Target sequence: MKKKIEYTESCGNVFADLGVDAPDEMLAKSRLALEVLKIIKNRKLTQAQAAKILDTDQSQISILKTGDCLQRFTFDRLLSWLTKLDRDVTLTVRHKPRNHESGLLEVSV
Starting binder sequence: NPPSSSLSAIFPLVFLGLDENGEERLVMVYFKVDESTSEEEIEEAIEEILEKFKADSDLTQLQRLFIQ

Predicted starting complex, target first:
């Protein structure tokens, strides 16, 4: 009899911990997808209503939640969806601090 | 369809939970299943994880990675 599935909490980037390609990009896309889902939930939109606002189909809303294909979603698409949901999106680029080995890609909401 | 009969899978899960002050924080976990684990058991595990972090089940990002 199956009892309990154990999990591990990641302290950094779960995709990097698991060796996924482009882990910063995957995490950034996951965070944008979560924000889209959060707005849809907070407005109590049905998937049909959300699809109409986003000019897409309902299956694309479901994919955000369980998206094997999230890597195929572009940042352009996710940012466009946020603006259609009445979010202002601002992109800020700063000089890399000296203590970072390379530039950081991060989404903060 | 991923091969479901002979392989284990790892599920990275990214979601919004609450910290001790009731403020939203990003949570990242992963869990592993074997080939005998049903989809219902996976769903239950996700629900238990989300409850532990006081998260909404509608505010999740789940991936599947297949391993030997």
């Amino acid at each position: 009899m199956k009892k309990k599935i154990e999990y591990t909490e990641s302290c950094g980037n779960v995709f990097a911990d698991l060796g996924v390609d482009a882990p910063d990009e995957m995490l950034a896309k996951s965070r944008l997808a979560l924000e889209v889902l959060k707005i849809i939930k907070n407005r109590k939109l049905t998937q049909a209503q959300a699809a109409k606002i986003l000019d897409t189909d309902q299956s694309q809303i479901s994919i955000l939640k369980t998206g094997d294909c999230l890597q195929r979603f572009t940042f352009d698409r996710l940012l466009s969806w946020l603006t259609k949901l009445d979010r202002d999106v601002t992109l800020t680029v700063r000089h890399k601090p000296r203590n970072h080995e390379s530039g950081l890609l991060e989404v903060s909401v | 369809n991923p091969p479901s009969s002979s392989l284990s899978a790892i599920f990275p899960l990214v979601f919004l939970g609450l910290d001790e002050n009731g403020e939203e924080r990003l949570v990242m976990v992963y869990f592993k299943v074997d080939e005998s684990t049903s989809e219902e058991e996976i769903e239950e595990a996700i629900e238990e994880i989300l409850e532990k972090f006081k998260a909404d089940s509608d505010l999740t990002q789940l991936q599947r990675l297949f391993i030997q």

The target is a HigA2-like helix-turn-helix domain protein, from a fold family best known for binding DNA. The binder is a 68-residue miniprotein. Nothing here was measured in the laboratory: the structures and the binding effects alike are computational predictions.

The modelled site has three parts. The first is a greasy patch on the target's helices, built from V14, F15, L18, L27, L34 and L37. The second is the extended segment from K2 to N13, which offers backbone groups along with the side chains of I5, Y7 and E9. The third is a charged rim that includes R31, K38, K41, K65 and D68. In the starting design, the binder's strand 1 (I10, P12, V14, L16) lay on the greasy patch. Strand 2 paired with the target's segment through the backbones of M28 and Y30, and it placed E24 near K38 and R25 near E9. Helix 1 covered I5 and Y7, while strand 3 ran past S30, L34 and K65. This design was the first baseline.

Trial 1 tested the swap L62T. It was computed to be neutral, so the baseline stayed as it was. L62, on strand 3, had hydrogen-bonded through its backbone to the backbones of the target's K65 and G67. T62 kept the K65 bond, lost the one to G67 and touched T66. Backbone bonds depend little on the side chain, which may be why so little changed.

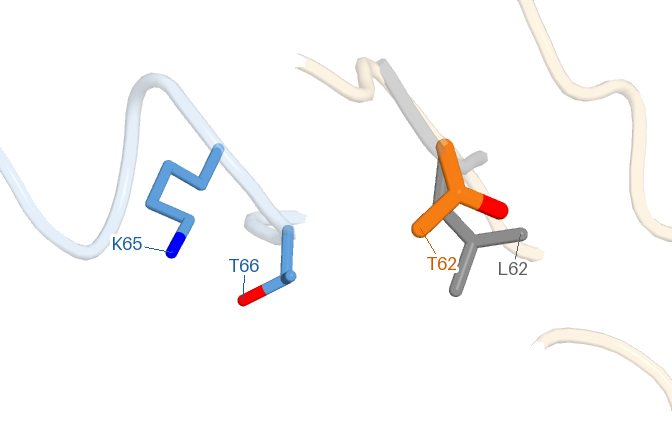
The binder swap L62T, with the target's K65 and T66. Only one of the repeated predictions is pictured each time, with dashes for its possible hydrogen bonds; a bond that most other predictions lack is treated as absent in the text.

Trial 2 tested M28Q. Predicted binding was stronger, and Q28 joined the baseline. M28, on strand 2, had lain against the target's G12, N13, V14 and L27. Q28 kept the backbone pairing with S10 and the contacts with V14 and L27, and its side chain added hydrogen bonds to the backbones of G12 and V14. A polar amide probably suits exposed backbone better than methionine's greasy chain does.

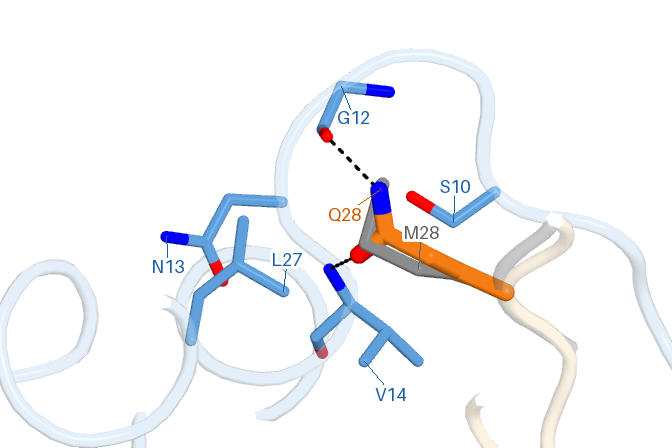
The binder swap M28Q, with the target's S10, G12, N13, V14 and L27.

Trial 3 tested V14W + A45F. The pair was predicted to destabilize the complex by a large margin, and the baseline was kept. The binder's V14, on strand 1, had touched the target's F15 and S30, and A45, on helix 1, had touched I5. With both swaps in place, the model found no reliable placement for the binder. Tryptophan's bulk is a plausible cause, but this trial could not separate the two swaps.

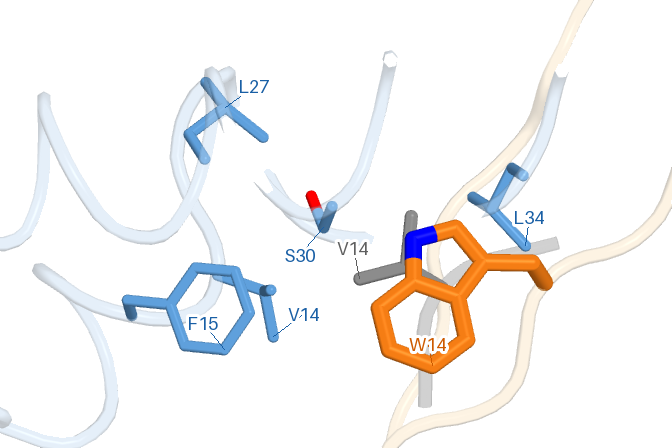
The binder swap V14W, with the target's V14, F15, L27, S30 and L34.

Trial 4 tested F15M. It was computed to be favorable, and M15 entered the baseline beside Q28. This strand 1 residue made only slight contact with the target's L34, both before and after the swap. The contacts therefore do not explain the gain.

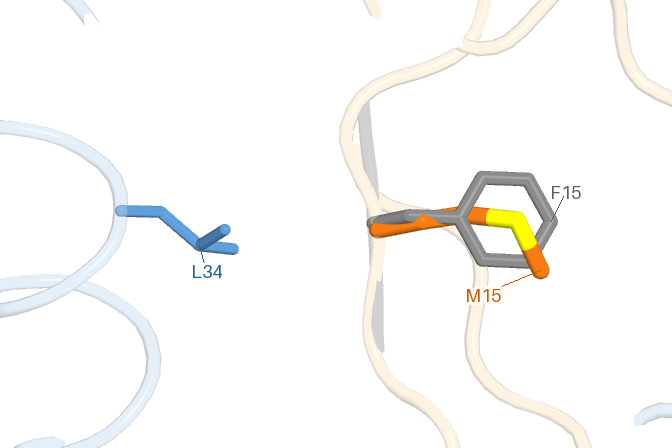
The binder swap F15M, with the target's L34.

Trial 5 tested E24A. Predicted binding was far weaker, and the baseline was retained. E24, on strand 2, had formed salt bridges with the target's R31 and K38. Alanine has no charge to offer them, and no dependable binding arrangement was predicted. The loss of that negative charge between two positive residues is the likely reason.

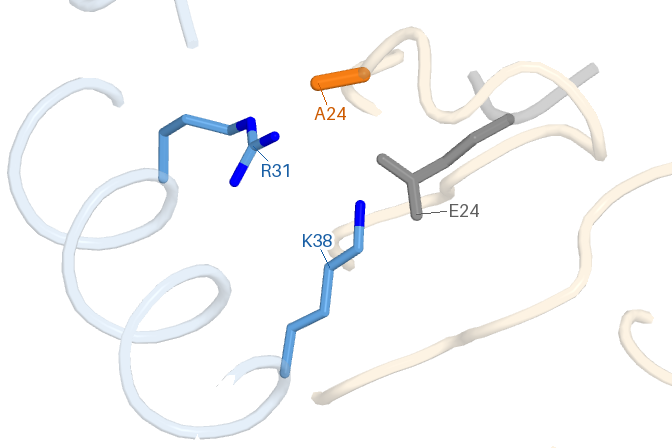
The binder swap E24A, laid onto the earlier design's pose, with the target's R31 and K38.

Trial 6 tested Q61L. It made almost no difference to predicted binding, and Q61 stayed in the baseline. On strand 3, Q61 had touched the target's S30, A33 and L34, and its side chain had hydrogen-bonded to the backbone of L64. L61 gave up that bond but still met S30 and L34, and it reached K65. The nearby Q63 also lost its bond to the backbone of G67. Greasy contact may have roughly offset the lost polar ones.

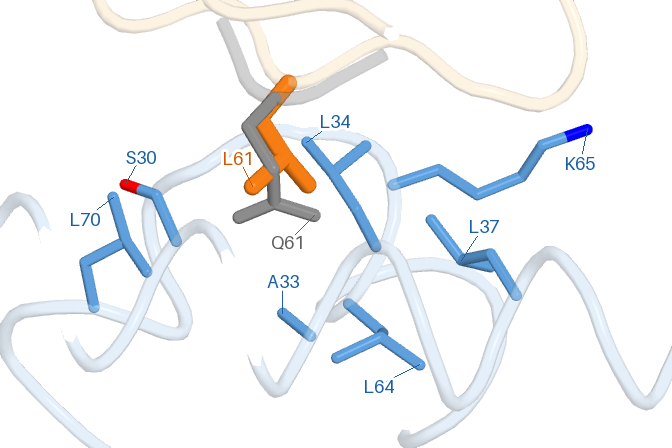
The binder swap Q61L, with the target's S30, A33, L34, L37, L64, K65 and L70.

Trial 7 tested V14W alone. It was computed to be strongly unfavorable, and V14 stayed. Again the model settled on no trustworthy placement, this time with A45 unchanged. Tryptophan at position 14 was thus enough by itself to cause a large predicted loss, most simply because it is too big for the space valine filled beside F15 and S30.

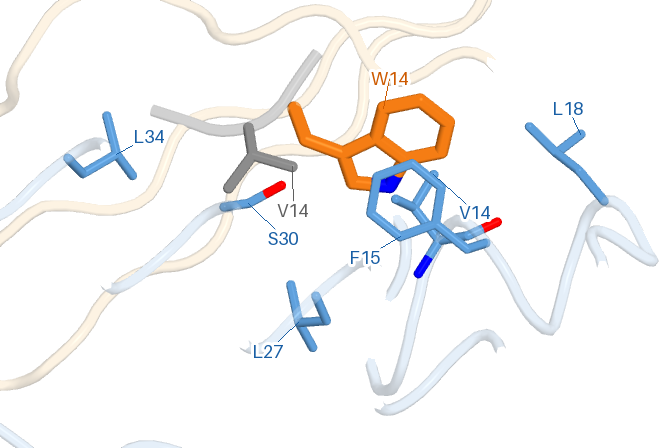
The binder swap V14W, laid onto the earlier design's pose, with the target's V14, F15, L18, L27, S30 and L34.

Trial 8 tested Q61L + L65R. Together they weakened predicted binding, so neither was carried forward. L61 now made only slight contact with L37, and R65 only brushed D68, where L65 had lightly met L18 and V20. E24 lost its packing against K38, and Q63 its bond to the backbone of G67. Q61L alone had been neutral, so the loss came from L65R or from the combination.

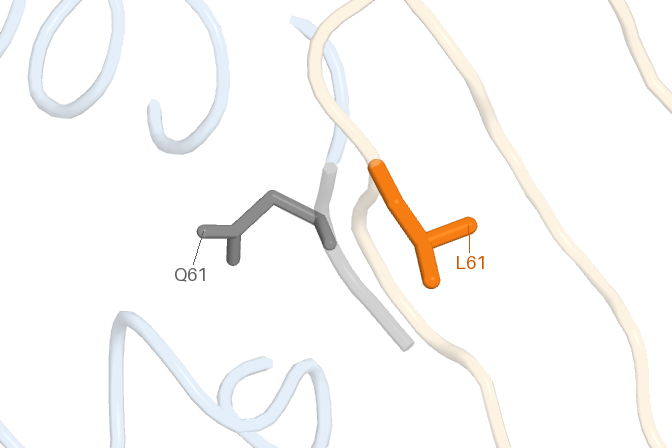
The binder swap Q61L, with the old binder laid onto the new pose and no target residue close enough to be drawn.

Trial 9 tested L65I. Predicted binding was essentially unchanged, and L65 remained. Both side chains touched the target's L18 and V20 only lightly. Isoleucine and leucine are similar in size and equally greasy, so a small effect is unsurprising.

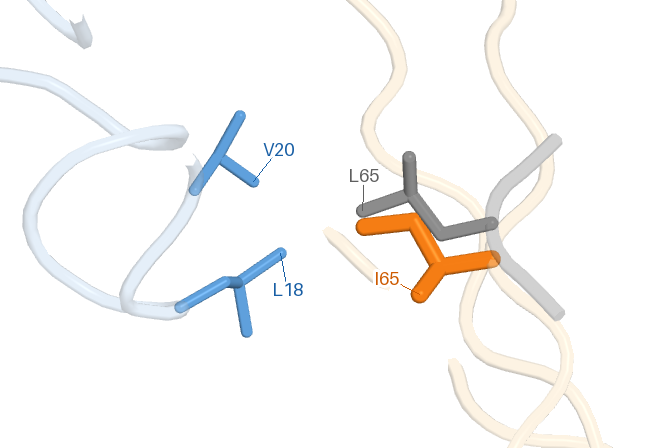
The binder swap L65I, with the target's L18 and V20.

Trial 10 tested A45L. It was computed to be neither better nor worse, and the baseline kept A45. On helix 1, both residues packed against the target's I5. The larger leucine brought no new contact partner, which fits the flat result.

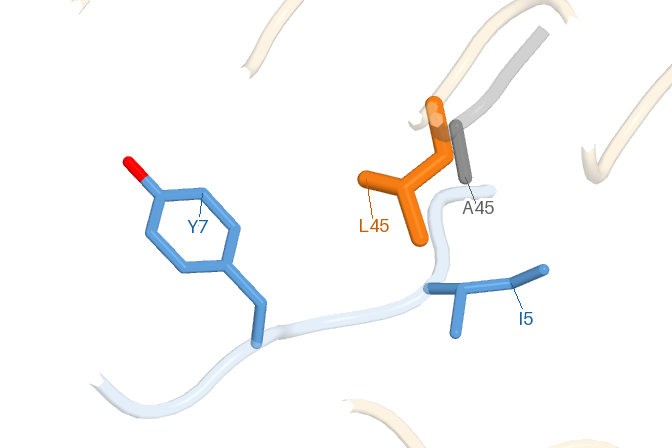
The binder swap A45L, with the target's I5 and Y7.

Trial 11 tested R25K. The prediction barely moved, and R25 was kept. On strand 2, R25 had formed a salt bridge with the target's E9, while K25 only grazed it. E24 also lost its packing against K38. Lysine keeps the positive charge near E9, which may be why the cost was so small.

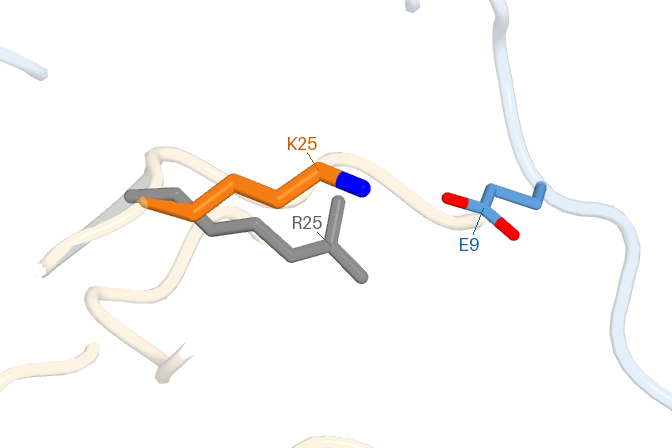
The binder swap R25K, with the target's E9.

Trial 12 tested L65K. It was predicted to leave the complex about as stable as before, and the baseline did not change. K65 of the binder left L18 and V20 and made slight contact with D68, while Q61 lost its contact with S30. A light greasy contact seems to have been exchanged for a light one near an opposite charge.

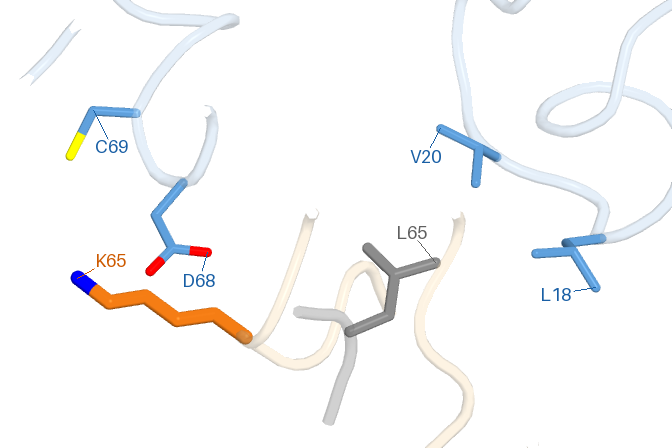
The binder swap L65K, with the target's L18, V20, D68 and C69.

Trial 13 tested K52R. No clear change in binding was predicted, and K52 stayed. On helix 1, K52 had packed against the target's Y7, and R52 hydrogen-bonded to it instead. Both residues are long and positively charged, so they may serve equally well here.

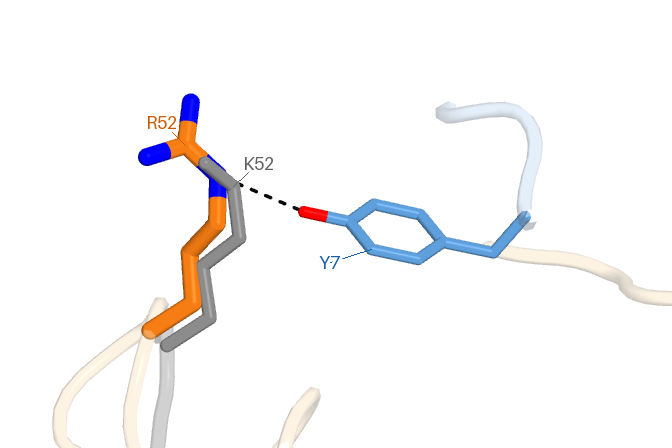
The binder swap K52R, with the target's Y7.

Trial 14 tested P12I + Q61L. The pair was predicted to stabilize the complex, and both swaps joined the baseline. I12, on strand 1, met the same V14, F15 and L18 as P12 had. L61 kept S30 and L34 but lost A33 and the bond to the backbone of L64, while L16 gained contact with K38. Q61L alone had been neutral, so the gain came from P12I or from the pairing, and the trial does not say which.

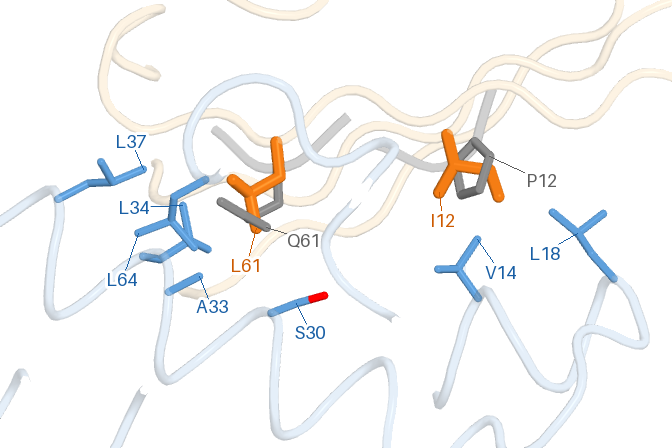
The binder swaps P12I and Q61L, with the target's V14, L18, S30, A33, L34, L37 and L64.

Trial 15 tested L65R. Against the new baseline it was computed to be neutral, and L65 stayed. R65 kept contact with V20 but lost L18. Since L61 was already present, R65 and L61 were not always a poor pair; the background mattered, for reasons the contacts leave open.

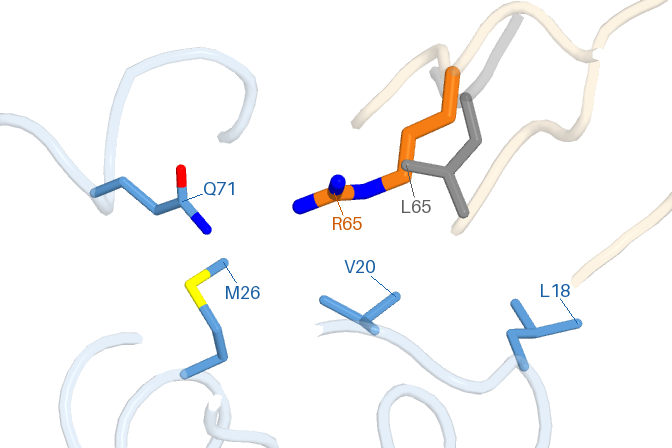
The binder swap L65R, with the target's L18, V20, M26 and Q71.

Trial 16 tested V14A + S36Y. Predicted binding was much weaker, and the baseline stood. A14 touched L34 rather than the target's F15, while Y36, like S36, only skimmed K3. The whole binder shifted, costing L16 its contact with L34, E24 its salt bridge with R31, and R25 its salt bridge with E9. Alanine may be too small to fill valine's place, but the swaps were not separated.

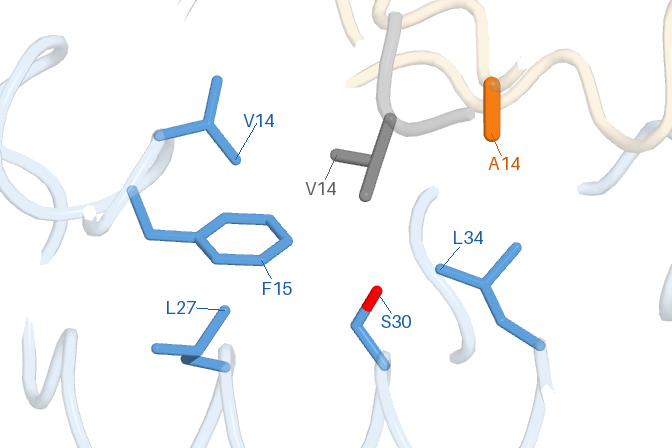
The binder swap V14A, with the target's V14, F15, L27, S30 and L34.

The best design was therefore the baseline set in trial 14, carrying P12I, F15M, M28Q and Q61L. Its predicted binding was far stronger than that of the starting design.

Final binder sequence: NPPSSSLSAIFILVMLGLDENGEERLVQVYFKVDESTSEEEIEEAIEEILEKFKADSDLTLLQRLFIQ

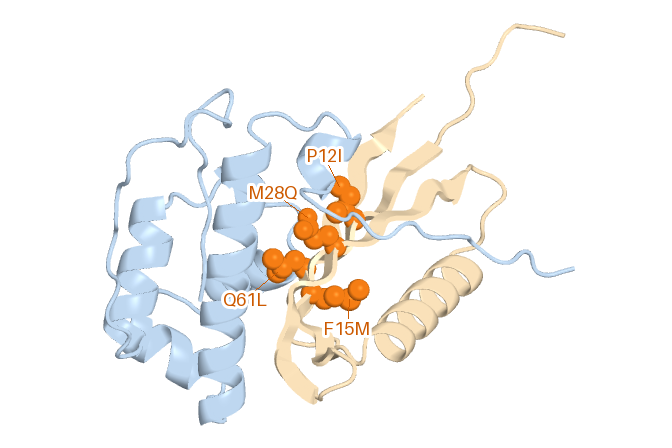
The whole final complex, with the target in pale blue, the binder in pale orange and the side chains that differ from the start as orange spheres.

The predictions favor a binder that matches each part of this site in kind. Against the greasy patch, strand 1 wants medium-sized greasy side chains: isoleucine served at position 12, though its own share of the gain is unproven, and valine at 14. Tryptophan at 14 is to be avoided, and alanine there is suspect. Position 24 needs a negative charge facing R31 and K38. Position 28 favors glutamine, whose side chain can bond to the target's backbone at G12 and V14. Methionine is favored at 15, for reasons the contacts do not show. Leucine at 61 is acceptable, and was part of a gain alongside I12. Positions 25 and 52 accepted either lysine or arginine, 45 accepted leucine, and 62 accepted threonine. Position 65 tolerated isoleucine, lysine and arginine singly, but arginine there calls for care when 61 changes too.